Substitutions in an antibody Fv against a DUF493 protein

The surface covered by the starting antibody spanned several strands, their adjoining loops and the end of a helix on a DUF493 domain-containing protein from Sulfurimonas sp. Everything said here about structure and binding came from computed models, with nothing measured.

Target sequence: MDAQVKSEEKYAKLSIAYEGKKESELVCSTVDKIIAKYDIQPLTYTCNISDTKNVMVIEYQDDADRVVGDIFEEIIKTLDIPICD

Starting Fv: VH: DVQLQESGPSLVKPSQTLSLTCSVTGDPSYVKILSWIRKFPGNRLEYMGFVNIDDYSLYNPSLKSRISITRDTSKNQYYLDLNSVTTEDTATYYCANMNLVYWGQGTLVTVSA VL: DIVLTQSPATLSVTPGNSVSLSCRASQSVRSFLHWYQQKSHESPRLLIKYSSKLESGIPSRFSGSGSGTDFTLSINSVETEDFGMYFCQQDSRILLTFGGGTKLEIK

Predicted starting complex, target first:
Amino acid sequence: MDAQVKSEEKYAKLSIAYEGKKESELVCSTVDKIIAKYDIQPLTYTCNISDTKNVMVIEYQDDADRVVGDIFEEIIKTLDIPICD
Amino acid sequence: DVQLQESGPSLVKPSQTLSLTCSVTGDPSYVKILSWIRKFPGNRLEYMGFVNIDDYSLYNPSLKSRISITRDTSKNQYYLDLNSVTTEDTATYYCANMNLVYWGQGTLVTVSA
Amino acid sequence: DIVLTQSPATLSVTPGNSVSLSCRASQSVRSFLHWYQQKSHESPRLLIKYSSKLESGIPSRFSGSGSGTDFTLSINSVETEDFGMYFCQQDSRILLTFGGGTKLEIK
Repeated sequence: MDAQVKSEEKYAKLSIAYEGKKESELVCSTVDKIIAKYDIQPLTYTCNISDTKNVMVIEYQDDADRVVGDIFEEIIKTLDIPICD
Repeated sequence: DVQLQESGPSLVKPSQTLSLTCSVTGDPSYVKILSWIRKFPGNRLEYMGFVNIDDYSLYNPSLKSRISITRDTSKNQYYLDLNSVTTEDTATYYCANMNLVYWGQGTLVTVSA
Repeated sequence: DIVLTQSPATLSVTPGNSVSLSCRASQSVRSFLHWYQQKSHESPRLLIKYSSKLESGIPSRFSGSGSGTDFTLSINSVETEDFGMYFCQQDSRILLTFGGGTKLEIK
């Protein structure tokens, strides 16, 4: 399970690559629970790379960049993912 | 400050492709994900889809393989192509940012023989 | 898809009176419901975000409430510039969807 963060002015994206049914359930439930704690809503969707490989994408476009950083950090820490740019 | 402006033909014949351009002027950092929305006669709004900064597009399933949303970052332009149009595609077409805060003026497209 | 049902379809009001507009979602959208105003020949204008948060520059006579499936936009002491169409919109799940609209008109 891997993650990548992309940030630009007024924009941030977290991409989470996962594989298999167990990881899919963990990623979906974790993202949903953490996003629900906050008053800003991302654009969230899943790209199916293969039958077993998926990427969940969470995109924010707003001036709330400090809050978005906290959201992404909480997701990454809860999923126990090392981050590489 | 940012401005969005739709352009393209106002009349398209059935079975042809509707092609529109959204031009972004001012600060492009306000538009990282570009969406297309249309308003039908009778005031029904429909979200058509988006393209993001990595050229990934996601579309309303009702439009399936008829729709393409693309961009040219060197021109700060975004494009909508809708294939095989019918009179049911007659609508005012808008481009907007992800949060639907910044909207273009809208352009009316009539599909008529 | 999440269906948003707005009622009434048309609301006639004398300026100075107060009104409430309803939006009901087919499933819970929690607080991720937004309200737009659209006047003739204009683009939609965001009024209320996240059910109850007033957008910057919008008059305080506009307010919103609700969560889950039932939402209300209230206009206290309607002014002549308030006549037009009002739409609710949800972004709780992709696809983003809009209500059918309420037309606010002079009585």

Antibody residues are marked HC (heavy chain) or LC (light chain), unmarked residues belong to the target, and numbering runs sequentially along each chain. The HC lay over Tyr11, Leu43, Tyr45, Glu59 and Gln61, and the LC over Ala36 and Asp39 to Gln41. Each variant was compared with its parent, the best design up to that point.

HC Asn52→Tyr ranked far worse than the starting design and was discarded. This CDR-H2 asparagine had hydrogen-bonded to Tyr45 and Glu59, whereas the variant could not be placed reliably on the target. A large ring probably could not reproduce the bonds of a compact amide.

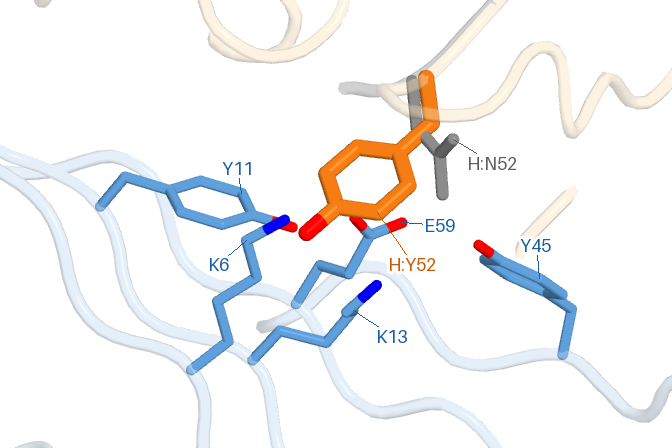
HC Asn52→Tyr, laid onto the earlier pose near Tyr45 and Glu59, with the old side chain gray, the new one orange and target residues blue. These views use one predicted model apiece and draw its polar contacts as dashes; the text follows the consensus of the predictions, so the two can differ.

HC Asn97→Arg + LC Ile94→Ser ranked better and became the parent. In CDR-H3, a glancing contact with Gln61 gave way to a salt bridge with Asp62, while LC Ser94 lost the isoleucine's faint contact with Leu43 and Thr44. HC Asp27 also left the like-charged Glu9. Charge pairing may have helped, but neither substitution was tested alone.

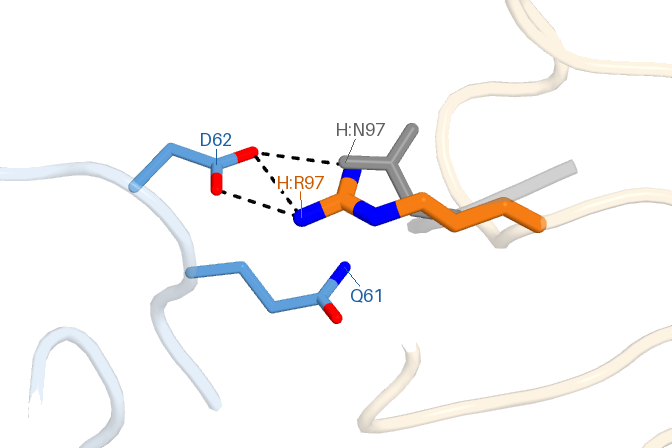
HC Asn97→Arg with Gln61 and Asp62.

HC Ile53→Leu + LC Arg30→Tyr + LC Asp91→Arg was predicted to bind better, and all three were carried forward. HC Leu53 kept Tyr11 but left Glu8, and LC Tyr30 traded a salt bridge with Asp32 for packing against Ala36. In CDR-L3, where the parent's aspartate had no lasting contact, LC Arg91 lay against Gln41 and hydrogen-bonded to it. Its reach and hydrogen-bond donors plausibly suited that loop, though the gain belonged to the trio.

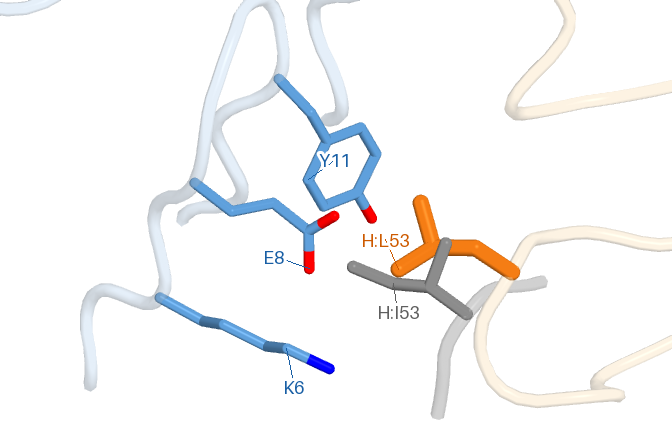
HC Ile53→Leu with Lys6, Glu8 and Tyr11.

HC Asp55→Gly left the ranking essentially unchanged, so the parent stayed. Neither residue engaged the target steadily, suggesting that this CDR-H2 side chain mattered little.

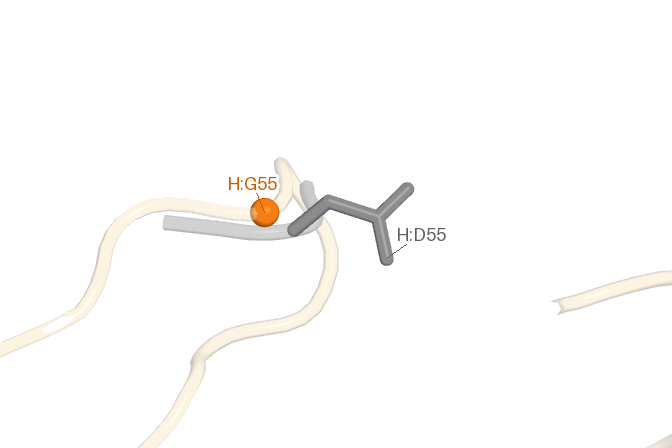
HC Asp55→Gly, with no target residue close enough to draw.

HC Met98→Leu + LC Phe32→Tyr ranked far worse and was dropped. HC Leu98 still met Leu43. LC Tyr32 gained a hydrogen bond to the Ile35 backbone but lost the phenylalanine's contact with Ala36, and the bond from HC Asn52 to Glu59 disappeared. Either the added hydroxyl or the branched leucine may have disturbed the fit.

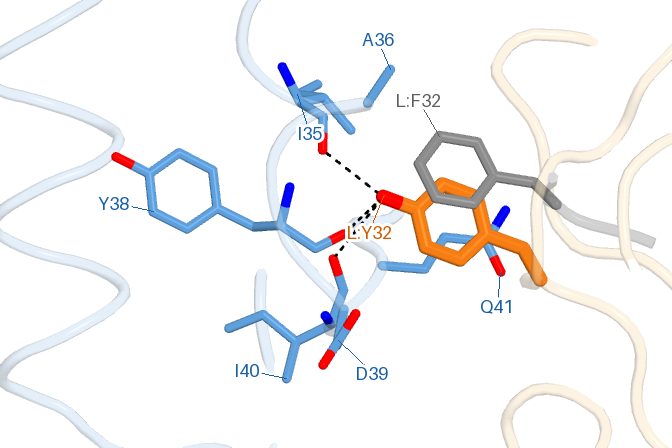
LC Phe32→Tyr with Ile35, Ala36 and Tyr38 to Gln41.

With LC Ser92→Asp, the design ranked better, giving a new parent. Neither side chain held a contact with the target, so the effect was presumably indirect. Neighbouring LC Arg93 gained a backbone-to-backbone hydrogen bond with Thr44 and LC Phe32 reached Ile40, although HC Asp54 lost its salt bridge with Lys6. The aspartate may have favored a useful shape of CDR-L3.

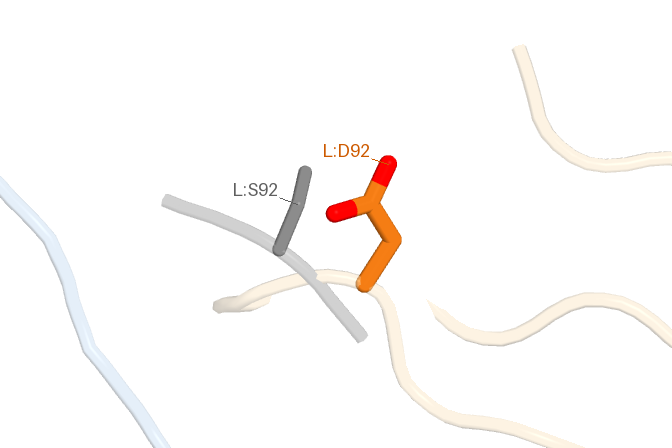
LC Ser92→Asp, with no target residue within drawing range.

LC Tyr30→Glu + LC Tyr50→Gly was predicted to bind far worse and was rejected. LC Glu30 gave up Ala36 and sat near Asp32, where two negative charges would be expected to repel. In CDR-L2, glycine lost the tyrosine's packing against Ile40 and Gln41 and its hydrogen bond to the Gln41 backbone. Both changes could have contributed.

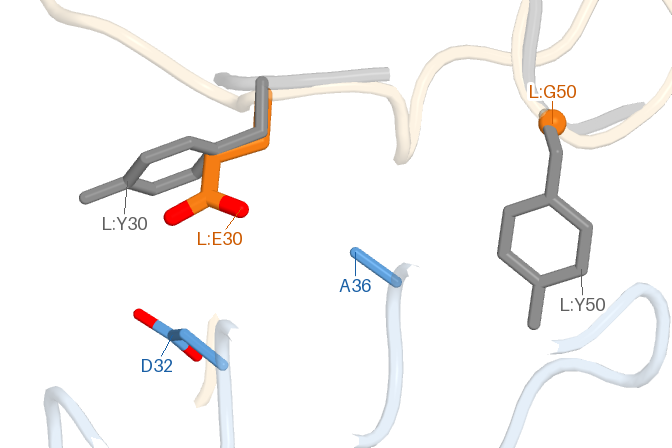
LC Tyr50→Gly and LC Tyr30→Glu with Asp32 and Ala36, the old binder laid onto the new pose.

HC Leu58→Ala + HC Arg97→Asn ranked better and replaced the parent. The leucine had only brushed Tyr45, and alanine made no lasting contact. Restoring HC Asn97 gave up the Asp62 salt bridge and packing against Gln61, while HC Ser29 regained contacts with Glu9 and Gln61. Smaller side chains may have let CDR-H1 settle, and the salt bridge was evidently dispensable here.

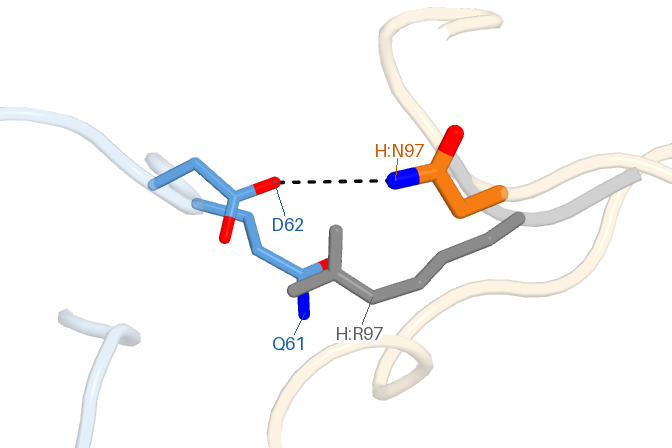
HC Arg97→Asn with Gln61 and Asp62.

HC Asn52→Pro + LC Tyr50→Phe ranked far worse, leaving the parent in place. Proline only grazed Tyr45 and Glu59, without the amide's hydrogen bonds. LC Phe50 still covered Asp39 to Gln41 but had no hydroxyl for the Gln41 backbone. The loss of polar links on both chains was a likely cause.

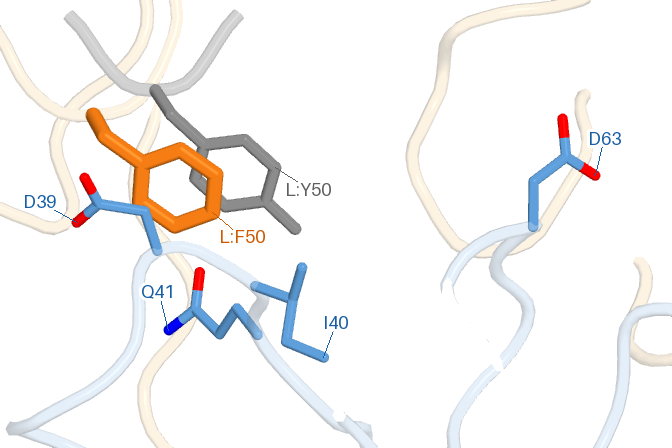
LC Tyr50→Phe with Asp39, Ile40, Gln41 and Asp63.

For HC Val101→Thr, predicted binding was about the same, and the substitution was not kept. Valine had no regular target contact, and the similarly sized threonine merely skimmed Asp62 from the edge of CDR-H3.

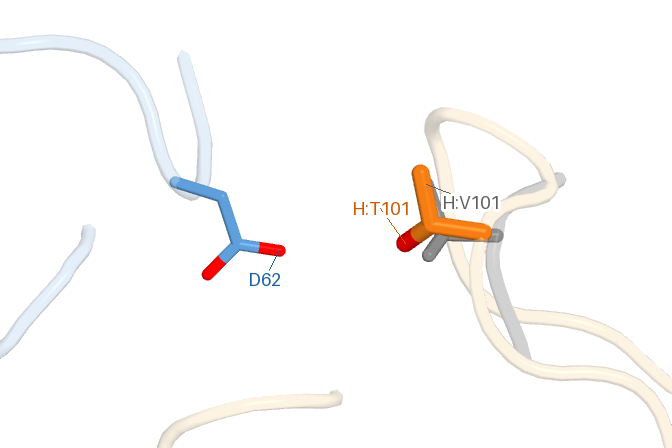
HC Val101→Thr with Asp62.

HC Tyr30→Ile + HC Asn52→Val ranked far worse and was set aside. HC Ile30 lost the tyrosine's contacts with Lys10 and Gln61, HC Val52 kept only a trace of contact with Tyr45, and the antibody shifted on the target. Valine is close to asparagine in size, which suggested that polarity mattered at HC position 52, although the CDR-H1 change confounded the comparison.

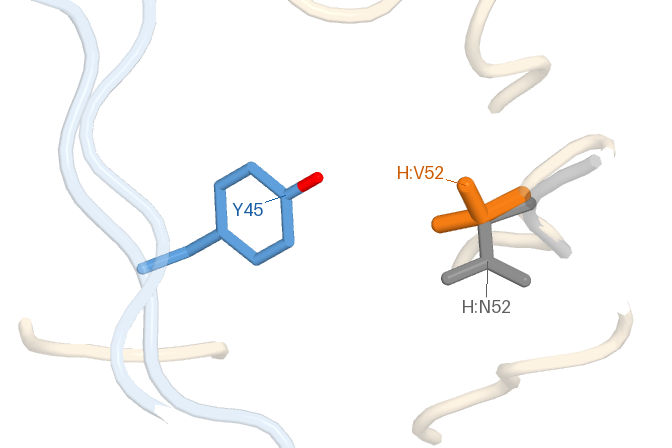
HC Asn52→Val with Tyr45, the old binder laid onto the new pose.

LC Tyr50→Ser + LC Arg91→Tyr + LC Arg93→Gln was predicted to bind far worse and was not adopted. LC Ser50 scarcely reached Asp39. LC Tyr91 lay against Gln41 and Pro42 but lost Leu43 and the hydrogen bond to Gln41. LC Gln93 lost both a salt bridge with Asp32 and the backbone bond to Thr44. Removing two positive charges facing an acidic region plausibly hurt.

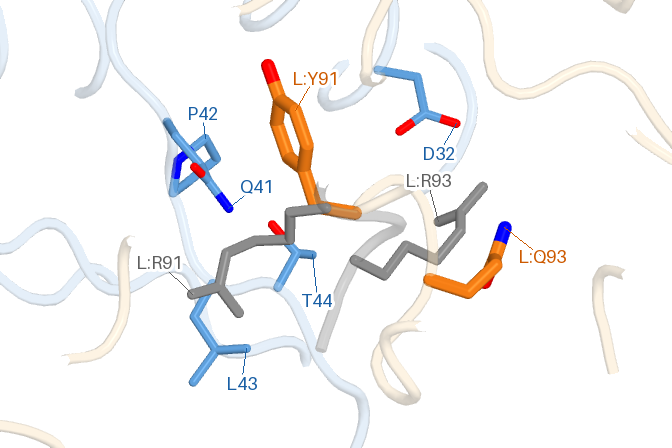
LC Arg93→Gln and LC Arg91→Tyr with Asp32 and Gln41 to Thr44.

HC Asp54→Leu + LC Lys53→Phe ranked far worse than the parent, which was retained. The aspartate had paired with Lys13, despite lying near Glu59, and leucine could not replace that salt bridge. LC Phe53 contacted Asp39 more than the lysine had, but without a complementary charge. Nonpolar groups seemed poorly matched to these charged partners.

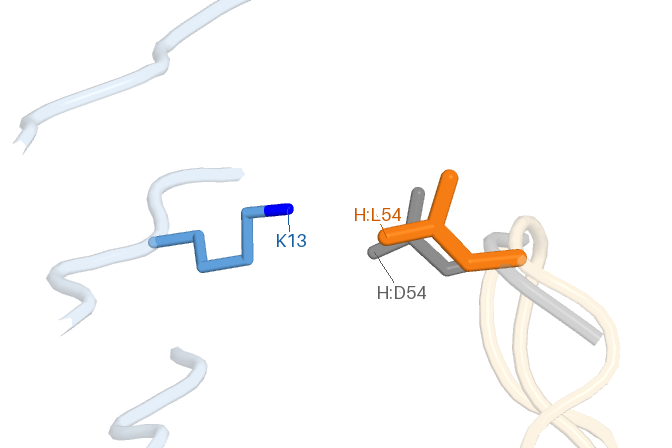
HC Asp54→Leu with Lys13.

HC Phe50→Leu + LC Arg91→His also ranked far worse and was discarded. HC Leu50 kept Tyr45 but lost Leu43. LC His91 still touched Gln41 and Leu43, without the hydrogen bond to Gln41, and LC Ser94 lost Leu43 too. The shorter side chains probably left that hydrophobic residue less well enclosed.

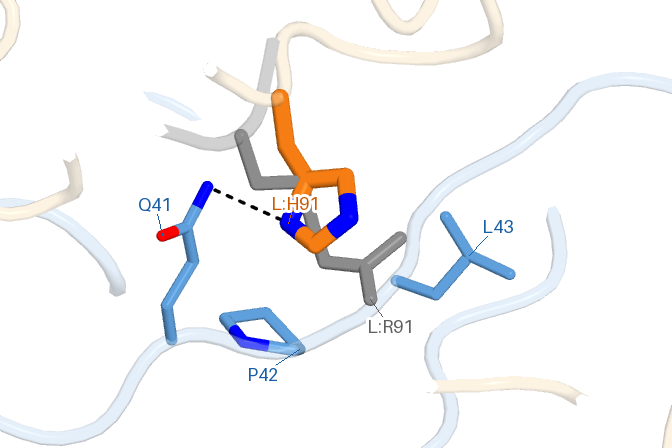
LC Arg91→His with Gln41, Pro42 and Leu43.

Predicted binding was far worse for HC Tyr30→Phe + HC Asn52→Phe, and the parent stood. The models found no dependable placement, so new contacts could not be read. The result echoed the earlier aromatic substitution at HC position 52 and said little about removing the hydroxyl from HC Tyr30.

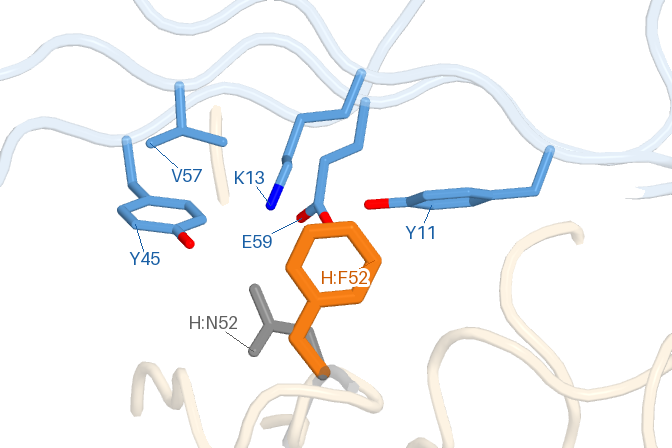
HC Asn52→Phe, laid onto the earlier pose with Tyr11, Lys13, Tyr45, Val57 and Glu59.

HC Asn52→Arg + LC Phe32→His + LC Ser94→Gly ranked far worse and was rejected. The binding arrangement was again uncertain. In the parent, LC Phe32 had covered Ile35, Ala36 and Asp39 to Gln41, and LC Ser94 had met Leu43 and the Thr44 backbone. Arginine might have paired with Glu59, but nothing indicated that it could stand in for HC Asn52.

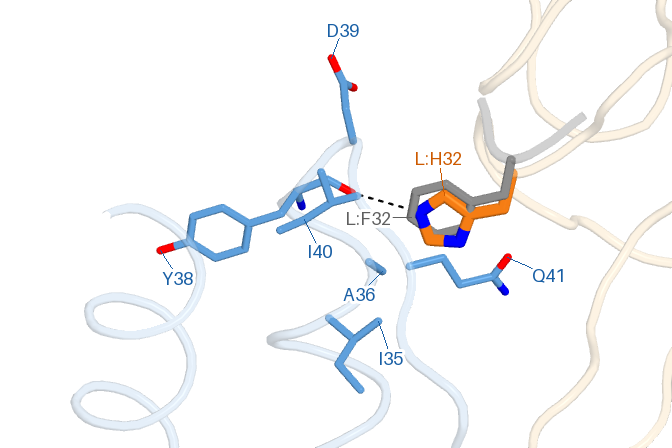
LC Phe32→His with Ile35, Ala36 and Tyr38 to Gln41.

HC Leu53→Ala + LC Tyr50→Ser ranked about level with the parent and was not carried forward. HC Ala53 lost Tyr11. LC Ser50 gave up the ring's packing but hydrogen-bonded to the Asp39 backbone, while LC Phe32 gained Tyr38. A small hydroxyl side chain could apparently serve here, which pointed to the arginine substitutions as the likelier problem in the earlier LC Ser50 variant.

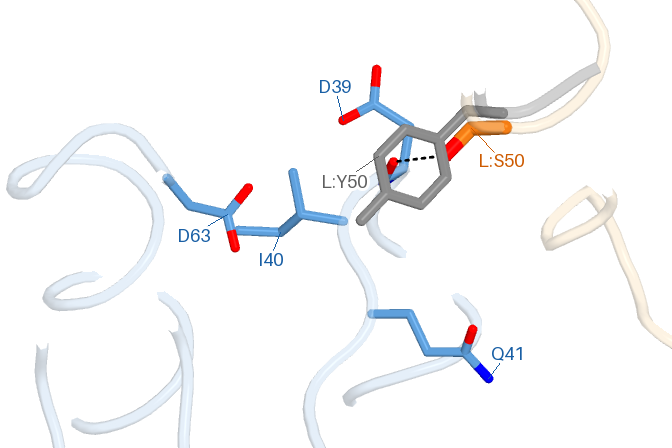
LC Tyr50→Ser with Asp39, Ile40, Gln41 and Asp63.

HC Lys32→Asn + HC Tyr56→His + LC Tyr30→Lys ranked worse and was dropped. HC Asn32 stayed against Tyr11 and Gln61 but lost the Glu8 salt bridge and the hydrogen bond to Gln61. HC His56 kept Tyr45 but not Cys47, and LC Lys30 still met Ala36. The lost charge pair and smaller ring were both plausible costs.

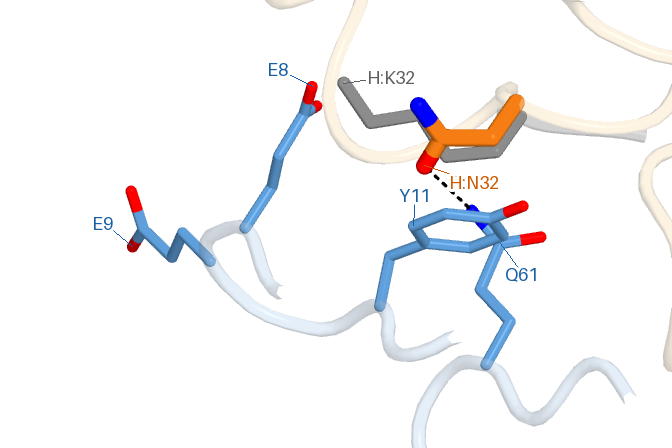
HC Lys32→Asn with Glu8, Glu9, Tyr11 and Gln61.

The best design overall carried HC Ile53→Leu + HC Leu58→Ala + LC Arg30→Tyr + LC Asp91→Arg + LC Ser92→Asp + LC Ile94→Ser. It ranked far better than the start, and its interface was predicted with confidence.

Final Fv: VH: DVQLQESGPSLVKPSQTLSLTCSVTGDPSYVKILSWIRKFPGNRLEYMGFVNLDDYSAYNPSLKSRISITRDTSKNQYYLDLNSVTTEDTATYYCANMNLVYWGQGTLVTVSA VL: DIVLTQSPATLSVTPGNSVSLSCRASQSVYSFLHWYQQKSHESPRLLIKYSSKLESGIPSRFSGSGSGTDFTLSINSVETEDFGMYFCQQRDRSLLTFGGGTKLEIK

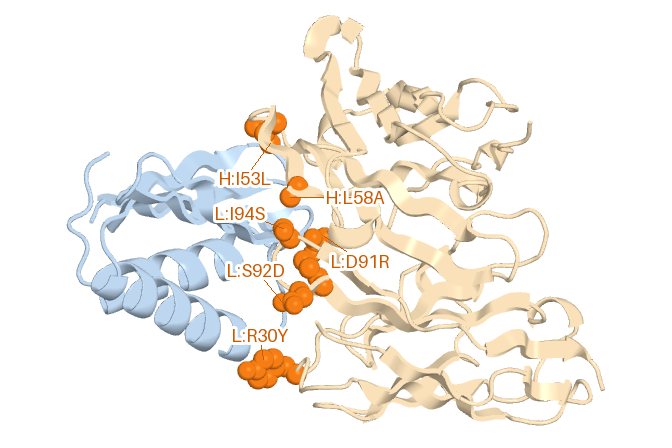
The final complex, target pale blue and binder pale orange, with side chains that differ from the start as orange spheres.

The predictions favored a compact amide at HC position 52, bonded to Tyr45 and Glu59, as every variant replacing it ranked far worse. On evidence mostly from combined substitutions, they also favored HC Phe50, HC Met98 and LC Arg91 around Leu43, HC Tyr56 over Tyr45 and Cys47, LC Phe32 across the helix end, and a hydroxyl at LC position 50 for the Asp39 to Gln41 backbone. Complementary charges were preferred, with HC Lys32 at Glu8, HC Asp54 at Lys13 and LC Arg93 at Asp32, and LC Asp92 appeared to help indirectly. The models argued against bulky or nonpolar replacements for HC Asn52, an acidic residue facing Asp32, and trading those salt bridges for neutral side chains.